# Mutating a nanobody at its interface with RecX

The target was the regulatory protein RecX from Flavobacteriaceae.

Target sequence: MRMIPEARDQIVTHLIQENYLNEERFAKSFARGKFRIKKWGRNRIINELKFRAISKHNIKTALAEIKESDYLETLDRLAENRLDNIKEANVQKRKRKLADYLLYRGWESHLVYGKIKELIK

Starting nanobody, numbered sequentially along the chain: QVQLQESGGGLVQPGGSLRLSCAASGDVDSIDEMGWYRQSPGKQRELVATIIGGDITYHVYSVKGRFTISRENAKNAWYLQMNSLKPEDTGVYYCHAEDSYDRNSWGQGTQVTVSS

Predicted starting complex, target first:
């Protein structure tokens, strides 16, 4: 059956829109889950979404699911909880252990070292 | 920790179909994400399709409409149905799992060859 050009164009447009919405839905769910449950920082979320071939646009959209205030509050709690569990008397070794933990989870270095300066004198 | 075993690869002509299976054993209840990756000669391993939370699926654009990731709950098995296969789909296909402890597990891979 031969399809008229206008119907063909609408089918192609629908398929493109559906693919974008599918990718966006996945990226948002991924970012939300990794941040809220696993406490991943943005650097790790970005890299993991890139590895899954998510577009730059949808990575940006997914990160927008994370309010800056929630992000910083989570870093505060994560850093404080981790520090309470570090059994190291040497001040410089404690700083290193906390920094390694937070950086590995993808928190930005300027936030990590700023938090360490606040928490470890 | 989980262990993964792929099966179902082989040689197929263009336009043909294959169904890959991934059987998971060990701590399967801890799995958060399951996916299929492929590696073509001279290229890096790339995502093909993935599923999170048991129901949110993603297929990369190059396979959308041709490949379908699915799960069979009773068997702790995941599948990749591959239809309308093209020569550029040739590669080693790997099953991947990420668990609740951020551990990544990979199968040994199964070869898919699409050639006349």
């Amino acid at each position: 059956m031969r399809m008229i050009p206008e119907a063909r164009d609408q089918i192609v447009t629908h398929l493109i829109q559906e693919n974008y919405l599918n990718e966006e839905r996945f990226a948002k769910s991924f970012a939300r889950g990794k941040f809220r449950i696993k406490k991943w920082g943005r650097n790790r979320i970005i890299n993991e979404l890139k590895f899954r071939a998510i577009s730059k646009h949808n990575i940006k959209t997914a990160l927008a699911e994370i309010k800056e205030s929630d992000y910083l509050e989570t870093l505060d709690r994560l850093a404080e909880n981790r520090l309470d569990n570090i059994k190291e008397a040497n001040v410089q070794k404690r700083k290193r252990k906390l920094a390694d933990y937070l950086l590995y989870r993808g928190w930005e270095s300027h936030l990590v070292y700023g938090k360490i300066k606040e928490l470890i004198k | 920790q989980v262990q993964l075993q792929e099966s179902g690869g082989g040689l197929v002509q263009p336009g043909g179909s294959l169904r890959l299976s991934c059987a998971a054993s060990g701590d399967v209840d801890s799995i958060d994400e399951m996916g299929w990756y492929r590696q073509s000669p001279g290229k890096q391993r790339e995502l093909v399709a993935t599923i999170i939370g048991g129901d949110i699926t993603y297929h990369v654009y190059s396979v959308k409409g041709r490949f379908t990731i699915s799960r069979e709950n009773a068997k702790n098995a995941w599948y990749l149905q591959m239809n309308s296969l093209k020569p550029e789909d040739t590669g080693v296909y790997y099953c991947h799992a990420e668990d609740s402890y951020d551990r990544n597990s990979w199968g040994q891979g199964t070869q898919v060859t699409v050639s006349s």

All structures and binding outcomes described here were predicted by computation, and none was measured.

## The CDR2 face and the CDR3 loop

The first mutant combined Y58F in CDR2 with E98L in CDR3 and was expected to be a stronger binder. F58 kept the tyrosine's packing against the target's E23, F26 and I54, so the hydroxyl appeared dispensable. E98 had formed salt bridges with the target's K34, K38 and R52 but lay close to its E48, whereas L98 only grazed K34 and R52. Relief of that like-charge repulsion may have outweighed the lost bridges, and the binder's D32 also gained a bridge to target K34. This mutant became the working design.

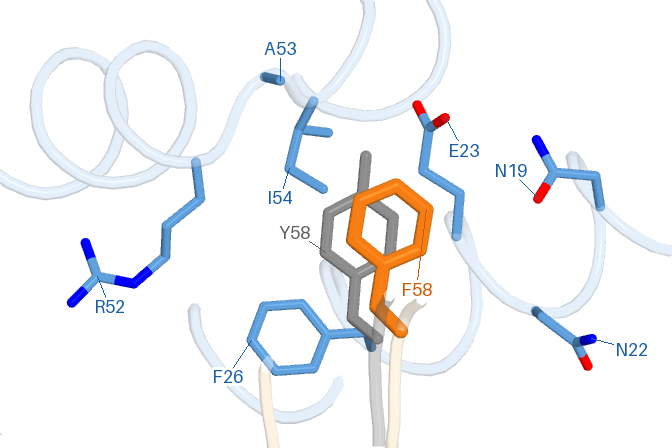
Y58F beside the target's E23, F26 and I54, with the old side chain gray, the new one orange and target residues blue. The close-ups each come from a single predicted structure, whose polar contacts are dashed; the text goes by what most predictions agree on, which may be fewer bonds.

H96Y and Y101Q, both in CDR3, were together expected to hurt. Tyrosine at 96 brushed the target's R52 as lightly as histidine had, and Q101 gave up a marginal contact with target K38. Elsewhere, binder D32 lost its bridge to target K34, and binder I56 its packing on target S29. The mutated positions' own contacts explained little, and the pair was dropped.

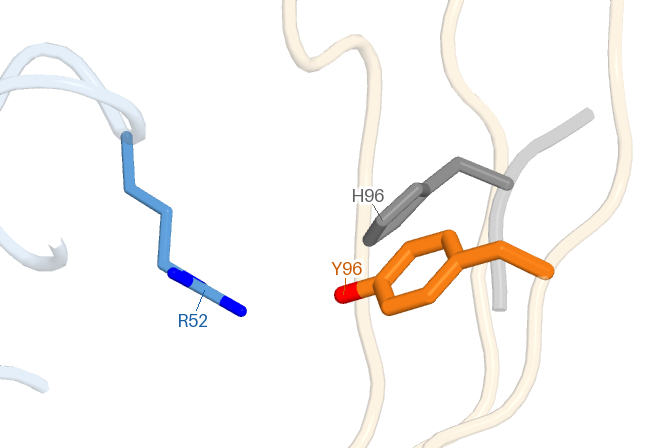
H96Y near the target's R52.

Pairing T50L with I52L in CDR2 gave a mutant expected to bind more weakly. Both leucines still lay against the target's F26. L50 also reached target R52, while L52 added target S29 to its contact with F30. Broader packing thus brought no benefit, possibly because leucine fitted this aromatic patch less well than β-branched side chains did. Neither mutation was retained.

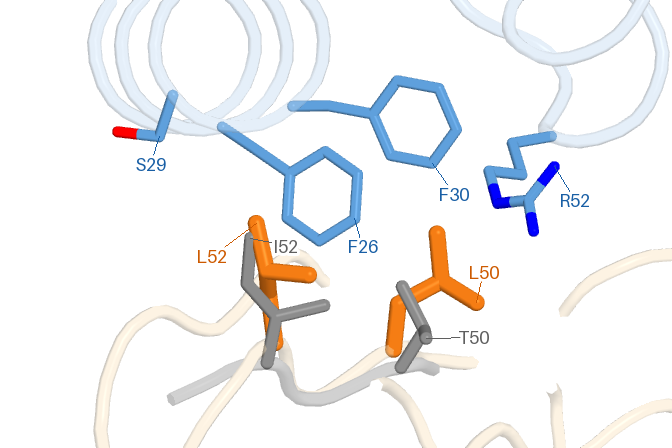
T50L and I52L beside the target's F26, S29, F30 and R52.

## CDR1 and CDR2 against the target's helices

E33D in CDR1, made with F58L, was expected to weaken binding. The shorter acid exchanged its salt bridge and packing with the target's R52 for a bridge to K34. L58 held on to target F26 but lost E23 and I54, which the phenyl ring had covered. That smaller footprint was a plausible cause, though the two effects were not separated. The working design stood.

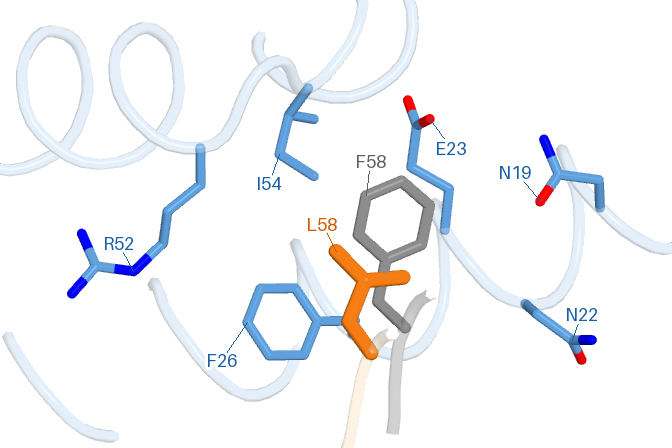
F58L with the target's E23, F26 and I54.

The mutant carrying T50K and F58V was expected to be a much weaker binder and was discarded. It could not be placed reliably on the target, so only the old contacts offered clues. Both original residues had packed against the target's F26. Lysine would bring a charge to that nonpolar surface, and valine would cover far less of it than phenylalanine.

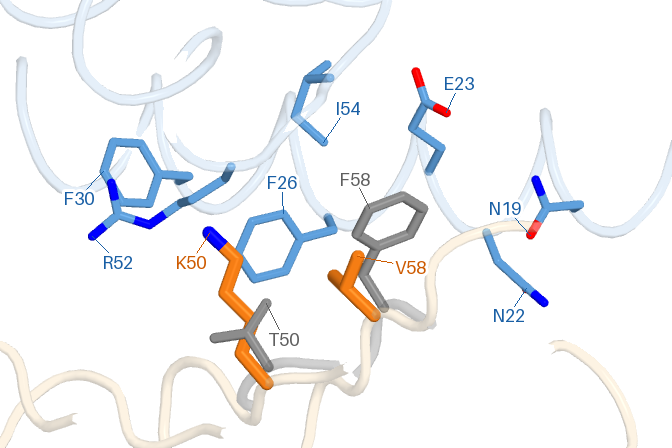
T50K and F58V, overlaid on the working design's pose near the target's F26, F30 and I54.

E33Q together with I56L was expected to hurt severely. No dependable binding mode emerged. Glutamine lacked the charge that had paired E33 with the target's R52, and leucine altered the shape of a CDR2 residue that had rested on target F26 and S29. Either could have been responsible, and both were set aside.

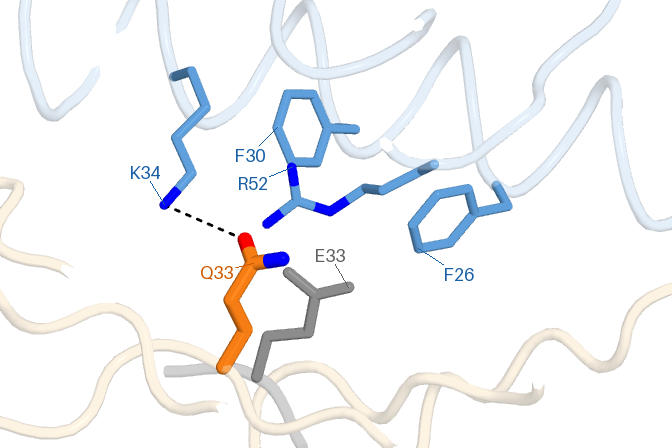
E33Q among the target's F30, K34 and R52.

## CDR3 near the target's W40, and the acids of CDR1

Combining D55I in CDR2 with D102L in CDR3 was expected to weaken binding greatly. D55 had made only glancing contact with the target's R25, while D102 had packed against and hydrogen-bonded to target W40. The mutant's position on the target was uncertain, and it was not kept. Removing two acids facing a basic surface may have been costly, but the old contacts could not settle the cause.

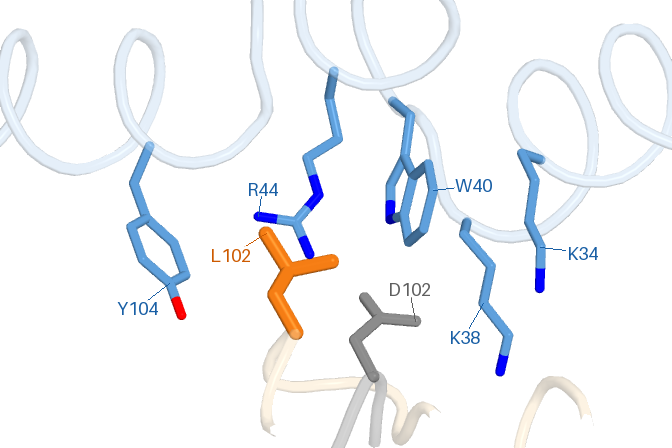
D102L near the target's K38, W40 and R44.

E33D with D102I was expected to give a much stronger binder. The pose shifted, and I102 packed against the target's W40, R44, Y104 and R105, with a backbone hydrogen bond to Y104. Aromatic rings and the aliphatic stems of arginines can make a good seat for a nonpolar side chain. D33 again traded target R52 for K34.

In the new pose, the binder's F58 and H59 engaged target N22 and its Y61 reached target E18, while its I56 left target F26 and its F58 left target E23. Since E33D had earlier accompanied a loss, I102 was the likelier source of the gain, although the two may have cooperated. Both entered the working design.

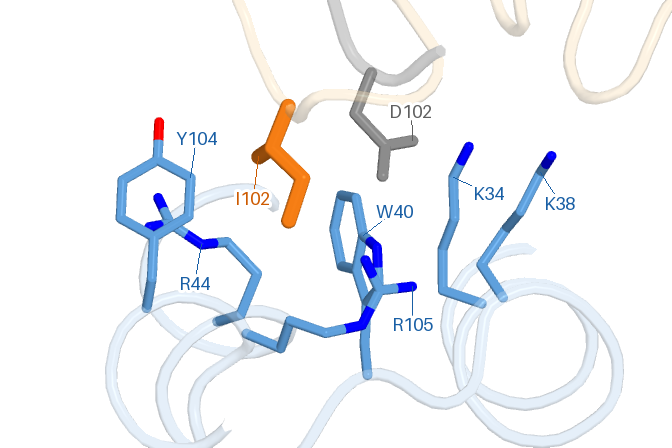
D102I among the target's W40, R44, Y104 and R105.

D32E and I102Q, introduced together, were expected to hurt badly. The complex could no longer be modelled with confidence. Glutamate preserved the charge of D32 but lengthened a side chain already packed and salt-bridged against the target's K38. Glutamine put a polar amide where isoleucine had nestled beside target W40 and Y104. Neither mutation was carried forward.

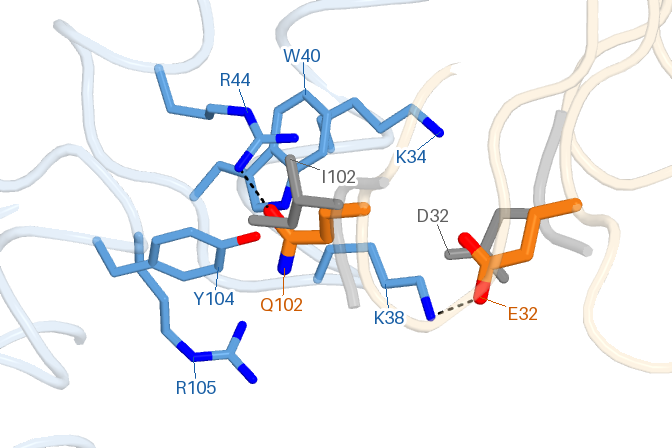
D32E and I102Q with the target's K38, W40, Y104 and R105.

A far weaker binder was also expected from D32N with D33Q. The two aspartates had formed salt bridges to the target's K38 and K34, respectively. Neutral amides can hydrogen-bond but cannot pair charges, which probably explained why no convincing pose was found. The aspartates stayed.

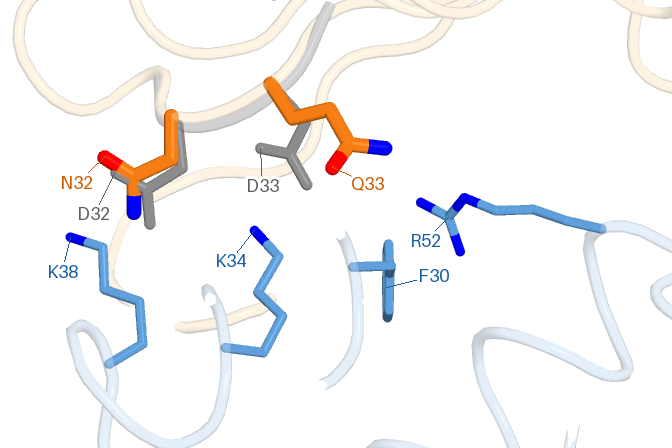
D32N and D33Q, overlaid on the working design's pose beside the target's K34 and K38.

I52L with the reversion I102D was expected to hurt. L52 touched the target's F26 and F30 just as isoleucine had. D102 bridged to target K38 and hydrogen-bonded to W40 and, through the backbone, to R44, but it lost Y104 and R105. The binder's framework contacts also rearranged, with Y37 moving from target F51 to R52 and L47 from target R52 to F26. The polar bonds seemed a poor substitute for the packing of I102, though L52 may have contributed. The mutant was rejected.

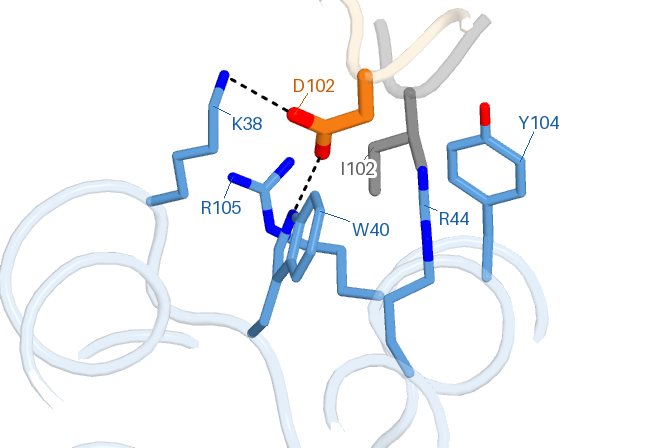
I102D with the target's K38, W40, R44, Y104 and R105.

The combination of D33S and L98F was expected to bind much more weakly, and it left the working design unchanged. No trustworthy pose was obtained. Serine could not maintain the salt bridge to the target's K34. L98 had by then come to rest on target W40, where a larger, rigid ring may have been hard to accommodate.

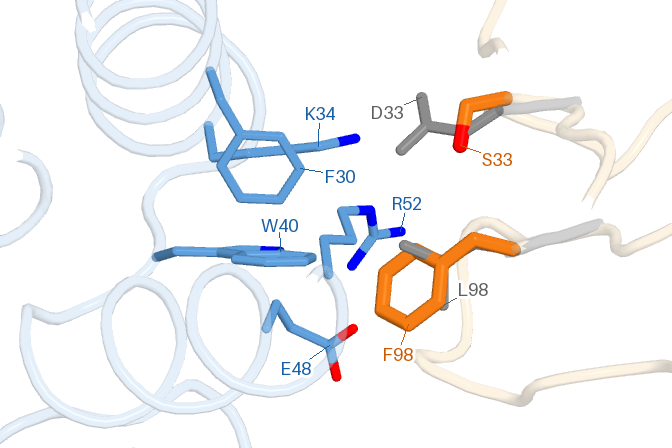
D33S and L98F, overlaid on the working design's pose near the target's K34 and W40.

## The patch around the target's F26 and neighbouring contacts

F58R plus Y101D was expected to hurt greatly. F58 had packed on the target's N22 and F26, and Y101 had only skimmed target Y104. With the mutant's placement unresolved, one plausible reading was that arginine replaced useful ring packing with a positive charge near the target's R25. The effect of D101 was unclear, and both mutations were abandoned.

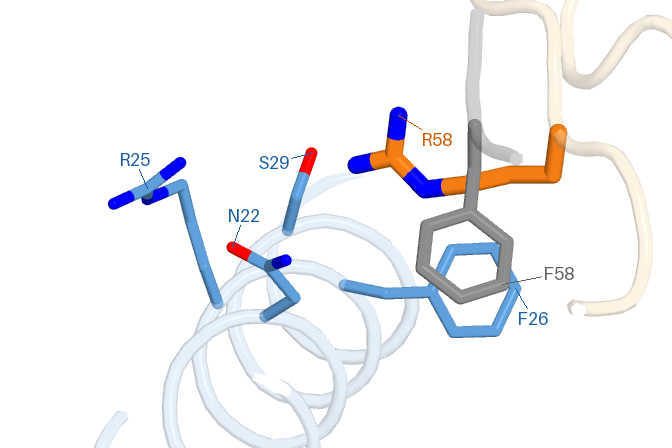
F58R near the target's N22, R25 and F26.

M34V in CDR1 and I52V in CDR2 were jointly expected to help. Neither residue at binder position 34 made a lasting contact with the target, and V52 retained the packing on target F26 and F30. The gains lay elsewhere: binder F58 recovered target E23 and I54, and binder H96 packed on target F51. The smaller side chains may have let the nanobody settle more closely, although neither could be credited alone. This mutant became the working design.

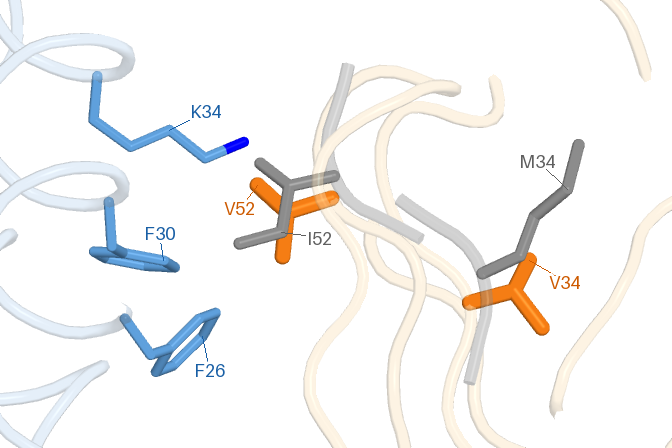
M34V and I52V with the target's F26, F30 and K34.

D33S, this time paired with Y101F, was expected to produce a much weaker binder. The mutant had no well-defined pose and was dropped. Y101F merely removed a hydroxyl from a residue at the fringe of target Y104, so suspicion fell mainly on the lost salt bridge between binder position 33 and target K34.

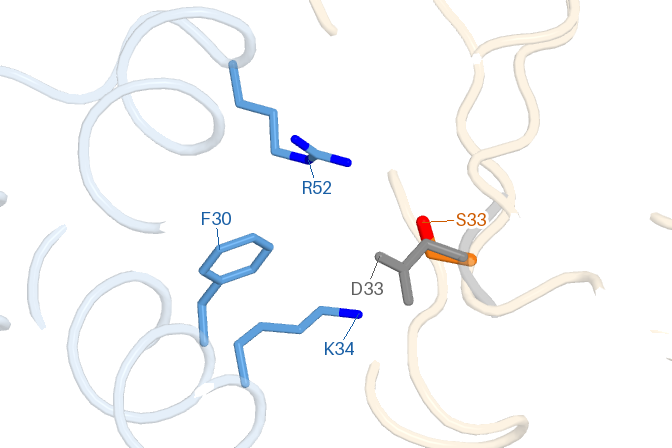
D33S, overlaid on the working design's pose beside the target's F30, K34 and R52.

Restoring two original residues through D33E and L98E was expected to hurt sharply. The predicted placement became unreliable, although both glutamates had formed salt bridges in the starting design. In the shifted pose, the longer acid may have been ill-suited to the target's K34, while E98 would replace leucine's packing on target W40 with a charge near target E48. The reversions were not adopted.

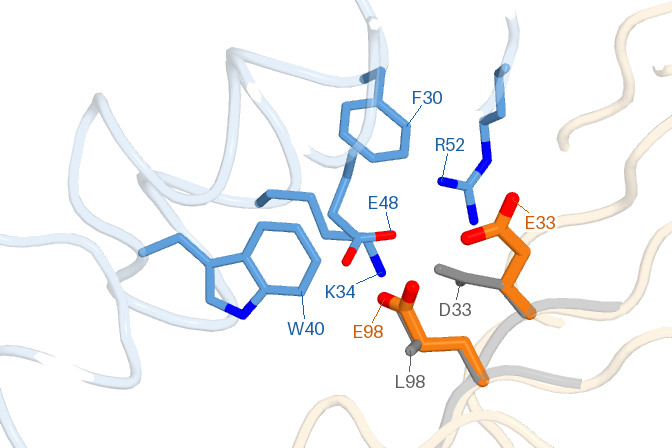
D33E and L98E, overlaid on the working design's pose near the target's K34, W40, E48 and R52.

F58V with Y101W was expected to weaken binding drastically. No credible complex resulted. Valine could hardly span the target's N22, E23, F26 and I54 as F58 had, and tryptophan added bulk at a position only lightly touching target Y104. The working design was retained.

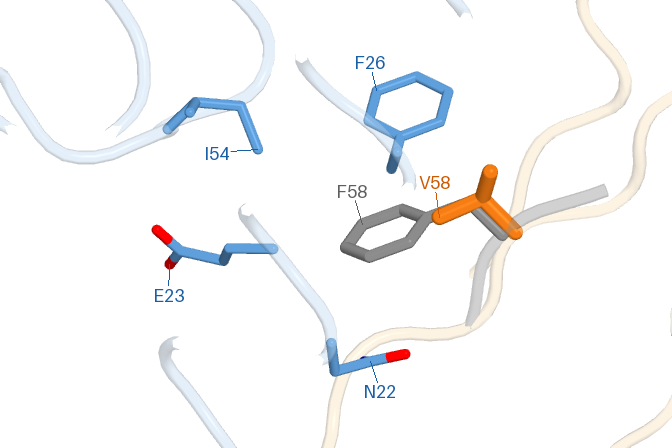
F58V, overlaid on the working design's pose with the target's N22, E23, F26 and I54.

## What RecX asks of a binder

The best design overall carried E33D, M34V, I52V, Y58F, E98L and D102I. It had a confidently modelled interface and was expected to be a much stronger binder than the starting nanobody.

Final sequence: QVQLQESGGGLVQPGGSLRLSCAASGDVDSIDDVGWYRQSPGKQRELVATIVGGDITFHVYSVKGRFTISRENAKNAWYLQMNSLKPEDTGVYYCHALDSYIRNSWGQGTQVTVSS

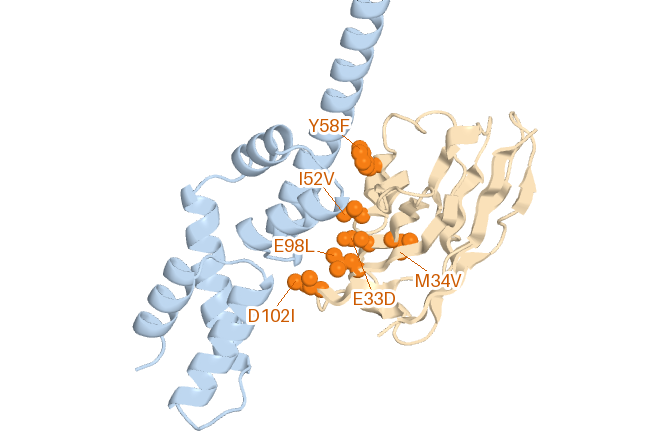
The final complex, with the target pale blue, the nanobody pale orange and side chains differing from the start shown as orange spheres.

Because mutations came in pairs, preferences at single positions remained inferences. The predictions favored aspartates at binder positions 32 and 33, facing the target's K38 and K34. Around the target's F26, they favored phenylalanine at binder position 58 and compact, β-branched residues at 50 and 52. At the target's W40, they favored leucine at binder position 98 and isoleucine at 102, the latter also reaching target R44, Y104 and R105. The binder's Y37, L47, Y61 and W106 supplied framework packing but were never varied.

The predictions argued against neutralizing either CDR1 acid, replacing the ring at 58 with an aliphatic or charged residue, enlarging the residues at 50 and 52, or putting a polar side chain at 102. Hydrophobicity alone was no guarantee, since the mutant with leucine at 102 also fared poorly. Overall, they favored acids directed at the target's lysines and closely fitted nonpolar side chains on its aromatic patches.